# Mutating a minibinder against an Agrilactobacillus GAF domain protein

The target is a GAF domain-containing protein from Agrilactobacillus.

Target sequence: MVDPVQENNYESLVEEIYQMSHYDFVGIALQNSDALGQIKWRYVRGNTSQRYQRIVLRNGLGIAGLVLRTGQPFYDNDLNRKPQDFMYTPITVVEKLTSAAAIPLLSADHQQVTGVLLAGYRHGENVSHETISNLRYYLRRA

Starting binder: MTDKEYLEIMEDLVDQIKYDAKYDEPALYNTVVIFGQVQKNFLEDHAPDNKEFIETYDALDKRANDVTDGNLEAYINDLIELYEAIKETYGN

The predicted pose of the binder on its target:
């Protein structure tokens, strides 16, 4: 569960990353505080539509789902081309990203994954471990 | 991936859409999004010269930006209808 002060920081964080970097899309998905505990995209920049609002992230599928399940960062430079793996990262499909990197958002005690920070490109730019480090840099300063 | 492998995945996704609509409504939109992407991948890989199917897909993809709770079912039905036409044409 994320308190209101932390959510204000996340909104500003997405804005800062988008403004200060060259990503085509930046987003944070967070667990809702309702009884279902659904994880939804809450703060986005660079989105081309409002379709992100309908997405509910699921554990373990796609790079965002892998981050949620494992607490580890992931990136992928060949998005939306692996149907045999059943990789469910609907945000990368909806926003037509070709590459993205994602890192976990953790609770204050670092014991639980509470969300995902994702950034990506639409036009074939590569992401790397450096992209992961860049996202971590902004997160630590938030 | 072969035509047969794509068609099997798409058939599985249609089944998943039907399941989600009845039993896991929060997942439904996700599955619909993935199903559309797999159709696109099939057309690019195995039917790149089929202008009619590609134009139909492109119109559905553009229409996806305007999907609401009230028109989602109709969108899903039209997306499945395109798949059925693909299956009829390439499924033998």
């Amino acid at each position: 569960m994320v308190d209101p002060v932390q959510e204000n920081n996340y909104e500003s964080l997405v804005e800062e990353i988008y403004q200060m970097s060259h990503y085509d899309f930046v987003g944070i998905a967070l667990q809702n505080s309702d009884a279902l505990g659904q994880i939804k995209w809450r703060y986005v920049r660079g989105n081309t539509s409002q379709r992100y609002q309908r997405i509910v992230l699921r554990n373990g599928l796609g790079i965002a789902g892998l981050v949620l399940r494992t607490g580890q960062p992931f990136y992928d430079n060949d998005l939306n081309r692996k149907p045999q793996d059943f990789m469910y990262t609907p945000i990368t499909v909806v926003e037509k990203l070709t590459s993205a990197a994602a890192i976990p958002l953790l609770s204050a005690d670092h014991q639980q994954v509470t969300g995902v920070l994702l950034a990506g490109y639409r036009h074939g730019e590569n992401v790397s471990h450096e992209t992961i480090s860049n996202l971590r840099y902004y997160l630590r300063r938030a | 991936m072969t035509d047969k492998e794509y068609l099997e995945i798409m058939e599985d996704l249609v089944d998943q859409i039907k399941y989600d609509a009845k039993y896991d409504e929060p997942a439904l939109y996700n599955t619909v999004v993935i199903f559309g992407q797999v159709q696109k991948n099939f057309l690019e890989d195995h039917a790149p010269d089929n202008k009619e199917f590609i134009e139909t897909y492109d119109a559905l993809d553009k229409r996806a930006n305007d999907v609401t709770d009230g028109n989602l079912e109709a969108y899903i039905n039209d997306l499945i209808e395109l798949y059925e036409a693909i299956k009829e044409t390439y499924g033998n």

Every structure and outcome here is a computational prediction, and none comes from a binding experiment.

## 1. D24S

D24S makes the starting design a poorer predicted binder. D24, in a binder loop, forms a salt bridge with the target's R58, while serine finds no lasting partner. Being shorter and uncharged, it probably cannot replace that attraction. The starting design remains the reference, the design to beat.

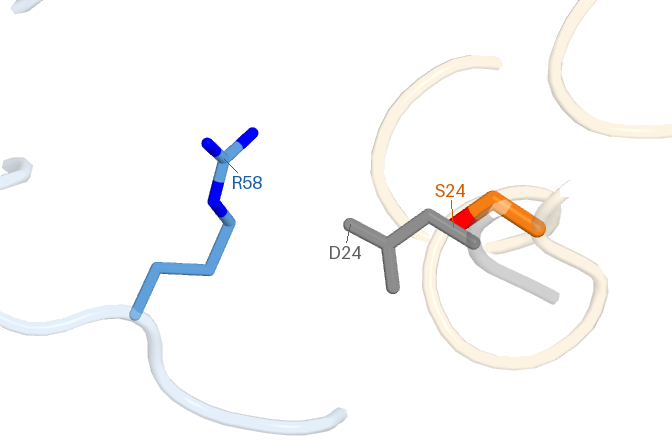
D24S beside the target's R58, with the old side chain in gray, the new one in orange and target residues in blue. Each close-up shows one of several predicted models, with close polar atoms joined by dashes; a bond that most other predictions lack is treated as absent in the text.

## 2. L13M

With L13M, in the binder's first helix, predicted affinity increases. Leucine only grazes the target's Y88, whereas methionine packs against its F86. The longer, more flexible side chain may simply be better at reaching an aromatic ring. The binder's N30 also picks up the target's L61, while V33 lets go of the target's P90. This design becomes the reference.

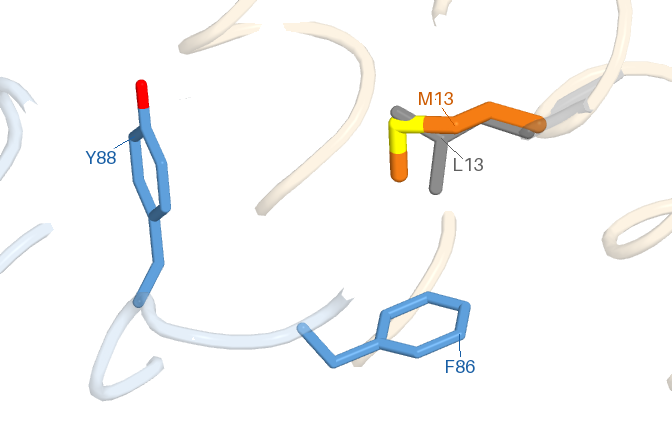
L13M with the target's F86 and Y88.

## 3. A64T

A64T, in the third helix, ranks far lower. Alanine rests against the target's R51, and threonine keeps that contact while adding a hydrogen bond, so the contacts alone do not explain the drop. Threonine's branched side chain may be awkward in this spot or in the helix itself. The alanine stays.

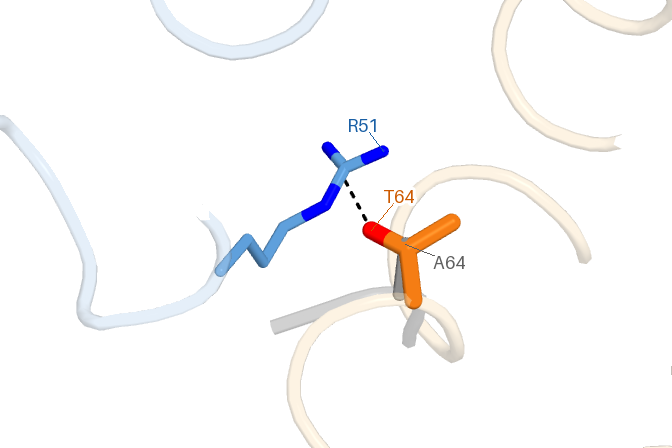
A64T next to the target's R51.

## 4. E44D

By the model, the binder is less likely to bind with E44D. Glutamate reaches from the second helix to form a salt bridge with the target's R81. Aspartate has the same charge but is one carbon shorter and makes no stable contact, which suggests that reach matters here. The reference keeps E44.

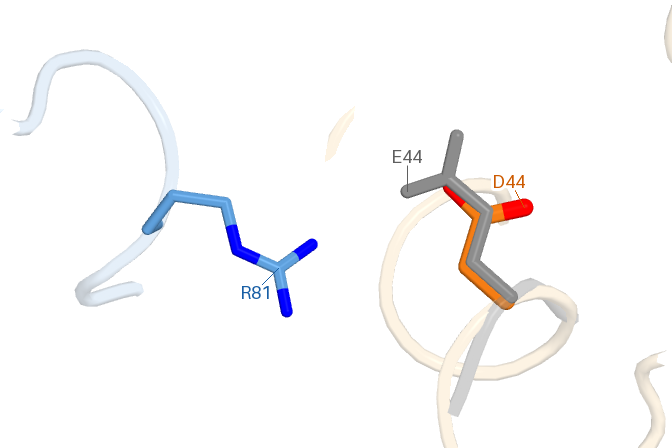
E44D and the target's R81.

## 5. Y29D

Y29D is computed to be strongly unfavorable. This tyrosine in the second helix hydrogen-bonds to the target's R51 and lies against R54 and I55. Aspartate merely brushes R54, and the binder shifts on the target, losing contacts such as that of its M13 with the target's F86.

An acid might seem a natural partner for arginines, but it apparently cannot replace a broad ring with a hydroxyl at its tip. The mutation is dropped.

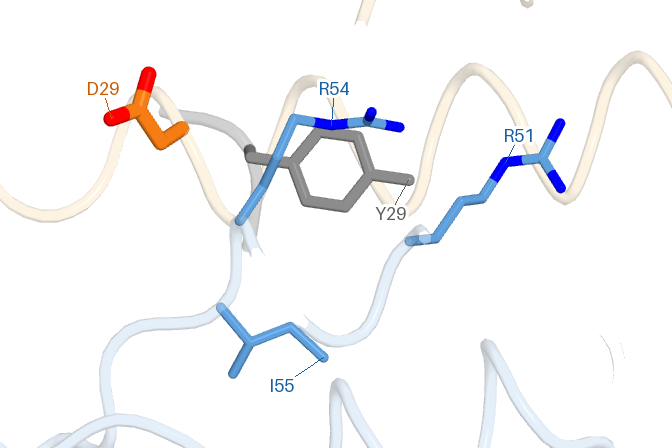
Y29D with R51, R54 and I55 of the target.

## 6. M1K

Predicted affinity decreases with M1K, at the binder's N-terminus. Methionine packs against the target's P83, and lysine touches both P83 and Q84, so little seems lost locally. Farther away, the binder's M13 leaves the target's F86 and its D24 loses the salt bridge to R58. Those changes may contribute, though the cause is unclear. M1 is retained.

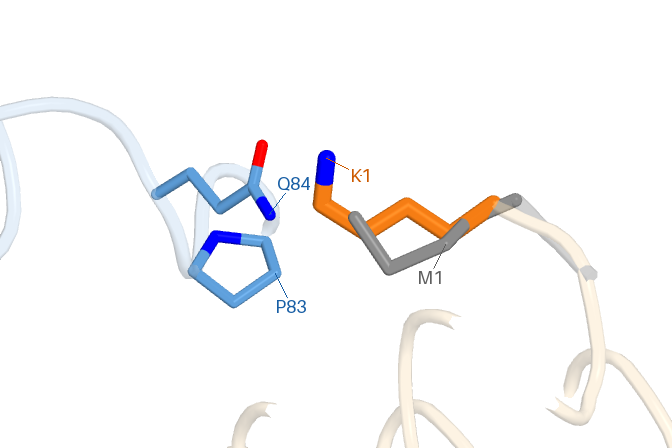
M1K near the target's P83 and Q84.

## 7. N65A

N65A gives a much poorer predicted binder. The asparagine, in the third helix, has only glancing contact with the target's S49 and R51, and alanine has no steady contact at all. The neighboring binder residue A64 also loses its packing against R51. Such a light touch hardly explains so large an effect, although N65 may help position this part of the helix. The reference is unchanged.

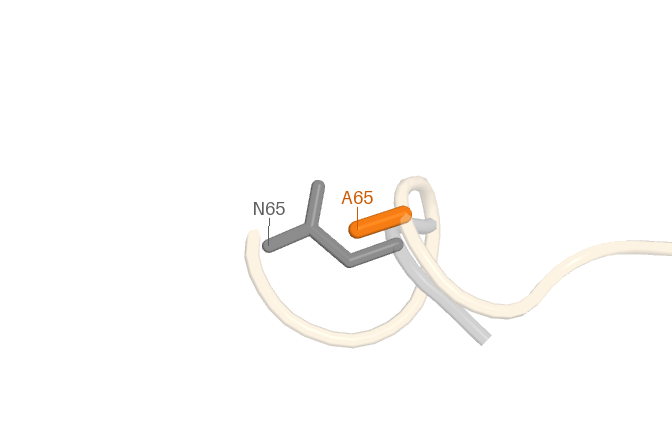
N65A, with the old binder overlaid on the new pose and no target residue near enough to be drawn.

## 8. I34A

I34A, in the second helix, ranks higher. Isoleucine packs against the target's L61 and Y88, while alanine sits against F86 and M87 instead. The binder's N30 now packs on the target's M87 and hydrogen-bonds to its backbone, and V33 regains the target's P90. A smaller side chain seems to let this stretch of the target settle against the helix.

The gain comes even though the binder's M13 and D24 lose their respective partners, F86 and R58. The design with both L13M and I34A is the new reference.

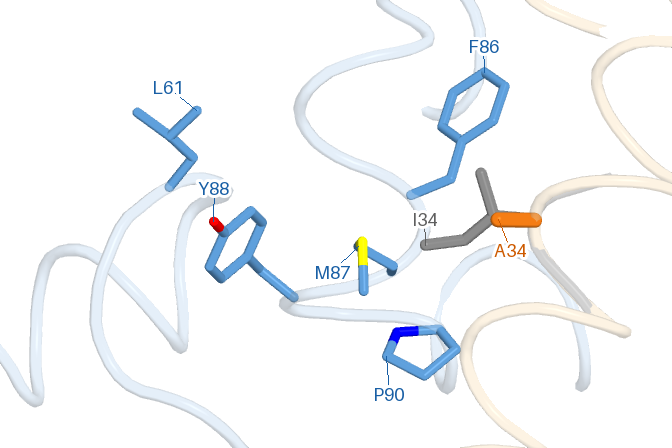
I34A among the target's L61, F86, M87, Y88 and P90.

## 9. Q37N

The model finds binding less likely after Q37N. From the second helix, glutamine hydrogen-bonds to the backbone of the target's N80 and packs against N80, F86 and V93. Asparagine keeps F86 and V93 but loses N80 altogether. It offers the same amide on a shorter stalk, probably too short to reach that backbone. Q37 stays.

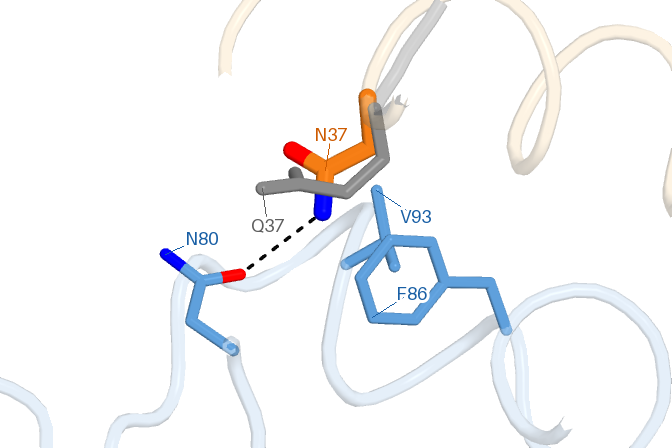
Q37N with the target's N80, F86 and V93.

## 10. A64S

A64S leaves predicted affinity about the same. Serine trades alanine's packing against the target's R51 for a hydrogen bond to it. Threonine also made that bond in step 3 and fared far worse, so its extra methyl group is a likelier problem than its hydroxyl. With nothing gained, the reference keeps alanine.

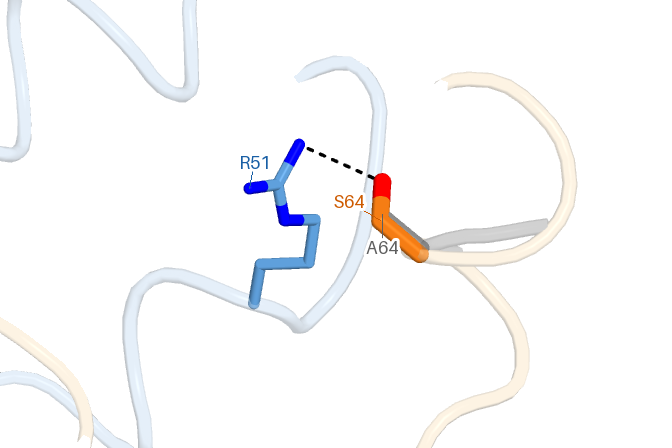
A64S beside the target's R51.

## 11. P26Y

P26Y, in the loop before the second helix, ranks about level with the reference. Proline only skims the target's Q38 and V56, while tyrosine packs against its L36 and Q38. Elsewhere, the binder's E44 loses its salt bridge with the target's R81. The new packing may be worth little, or the changes may cancel. The tyrosine is not adopted.

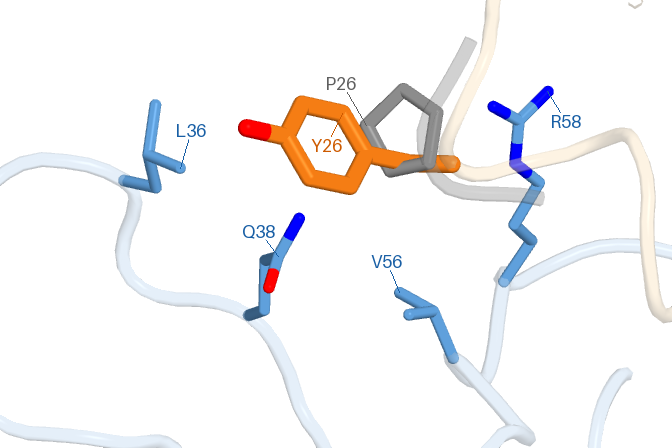
P26Y with L36, Q38, V56 and R58 of the target.

## 12. N41D

Predicted affinity falls sharply with N41D. This asparagine in the second helix hydrogen-bonds to the target's R81 and to the backbone of N80. Aspartate makes only faint contact with N80 and F86, and the binder's Q37 loses its hold on N80 too.

The two side chains are almost the same shape, but aspartate has no NH₂ group to donate a hydrogen bond, which may be what the target backbone needs. Salt bridges gained elsewhere do not compensate, and N41 is kept.

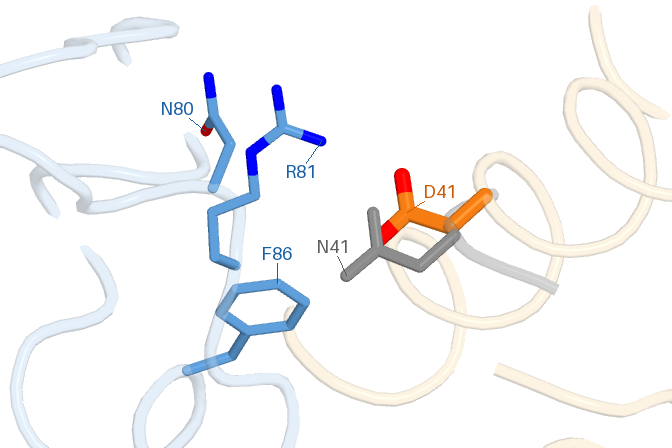
N41D facing the target's N80, R81 and F86.

## 13. V38K

V38K, also in the second helix, is computed to be highly unfavorable. Valine packs against the target's P83 and F86. Lysine instead hydrogen-bonds to the backbone of P83 and D85, and both bonds with and packs against Y88. Meanwhile the binder's I9 loses the target's P83, and N30 loses the target's M87.

A long, charged side chain appears to disturb a snug nonpolar fit, at a cost its new bonds cannot repay. Valine remains.

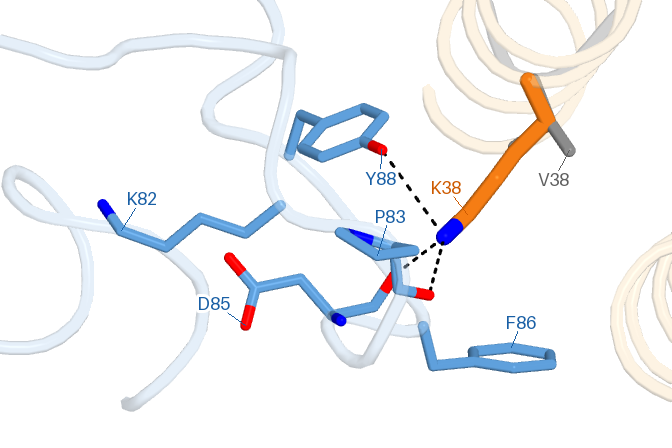
V38K with the target's K82, P83, D85, F86 and Y88.

## 14. P26D

P26D is computed to be roughly neutral. Aspartate replaces proline's light contacts with a hydrogen bond to the target's Q38, and the binder's D24 recovers its salt bridge with the target's R58. These added polar contacts bring no clear benefit, perhaps because water competes for them around the loop. The reference stands.

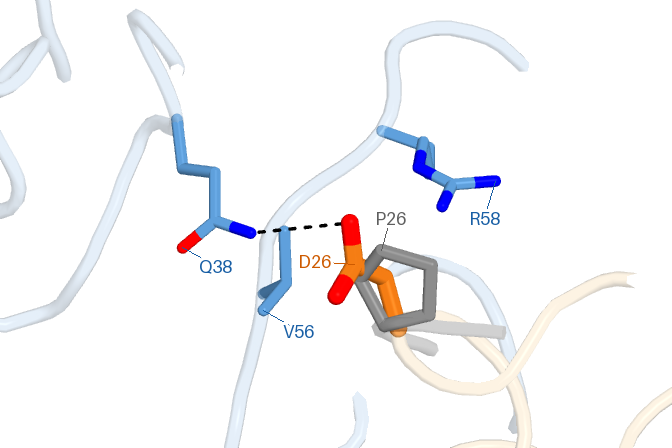
P26D near the target's Q38, V56 and R58.

## 15. Q37L

With Q37L, the design is far less likely to bind, by the model. Leucine packs against the target's N80, F86 and V93 just as glutamine does, but cannot hydrogen-bond to the N80 backbone. The binder's E44 also loses its salt bridge to the target's R81.

Both replacements for Q37 give up the backbone bond and both rank lower, suggesting that the position needs glutamine's length and its polar tip together. The mutation is discarded.

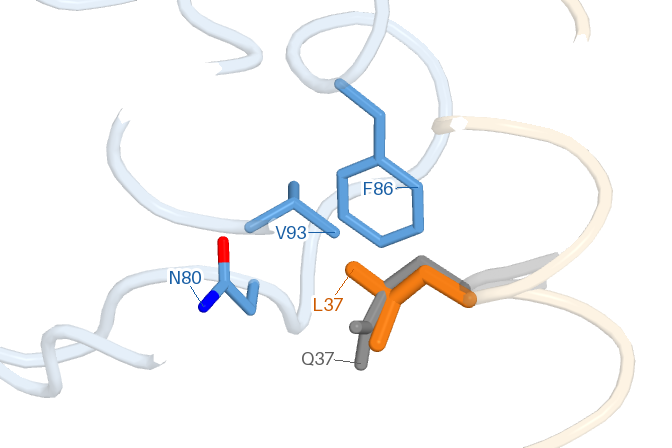
Q37L against the target's N80, F86 and V93.

## 16. A34V

A34V yields a poorer predicted binder. Valine exchanges alanine's contacts with the target's F86 and M87 for one with Y88, resembling the original isoleucine. The binder's N30 loses the target's M87, and Q37 loses the target's F86. This undoes much of the rearrangement in step 8 and supports the idea that branched side chains crowd the site. A34 stays.

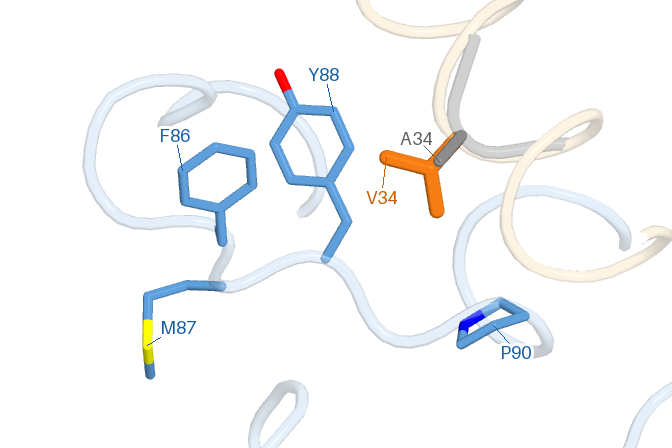
A34V with the target's F86, M87, Y88 and P90.

## 17. P26A

Predicted affinity is essentially unchanged by P26A. Like proline, alanine hardly touches the target, just grazing Q38, V56 and R58. The binder's D24 gains a salt bridge to the target's R58 as E44 loses its own to R81. With tyrosine and aspartate also neutral, this loop position looks tolerant. The reference keeps proline.

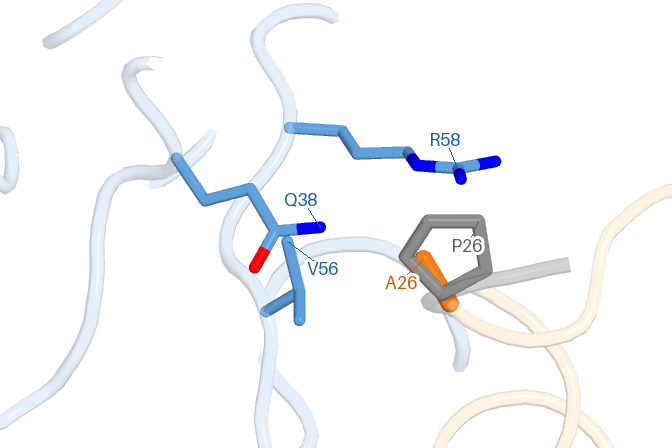
P26A beside the target's Q38, V56 and R58.

## What this target wants from a binder

The best design comes from step 8 and carries L13M and I34A. It ranks higher than the start, and its interface is predicted with confidence.

Final binder: MTDKEYLEIMEDMVDQIKYDAKYDEPALYNTVVAFGQVQKNFLEDHAPDNKEFIETYDALDKRANDVTDGNLEAYINDLIELYEAIKETYGN

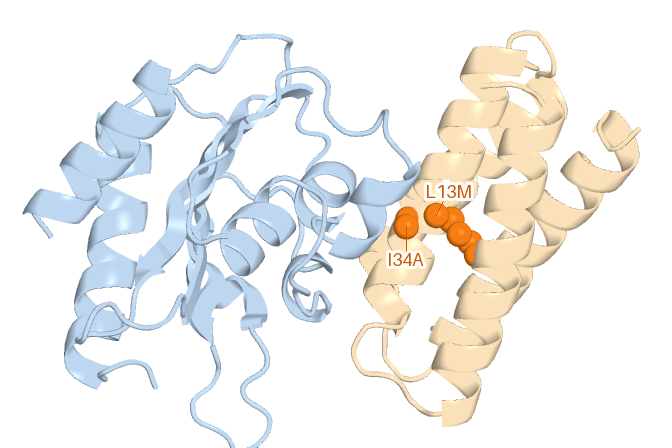
The final complex, with the target in pale blue, the binder in pale orange and the side chains that differ from the start as orange spheres.

The binder's second helix carries most of the interface. The predictions favor compact nonpolar side chains along its middle: V33 against the target's P90, V93 and V94, a small alanine at 34 against F86 and M87, and V38 against P83 and F86.

Around that patch, they favor well-placed hydrogen bonds. The binder's Q37 and N41 bond to the backbone of the target's N80, and N30 to that of V56 and M87. Binder Y29 supplies a hydroxyl for the target's R51 and a ring for R54.

Acidic binder residues meet the target's positive charges, with E44 and D45 at R81, D61 at K96 and D69 at R54. Glutamate is preferred to aspartate at 44 and aspartate to serine at 24, although both positions' salt bridges come and go without reliably tracking the ranking.

Elsewhere on the binder, the model prefers alanine or serine at 64, asparagine at 65 and methionine at 1. M13 helped when introduced but has no steady target contact in the final design, and position 26 accepts every replacement tried.

The predictions argue against branching at binder positions 34 and 64, lysine at 38, aspartate at 29 or 41, and a shorter or nonpolar side chain at 37. On this target, they favor preserving the close fit and backbone hydrogen bonds of the second helix over adding contacts around it.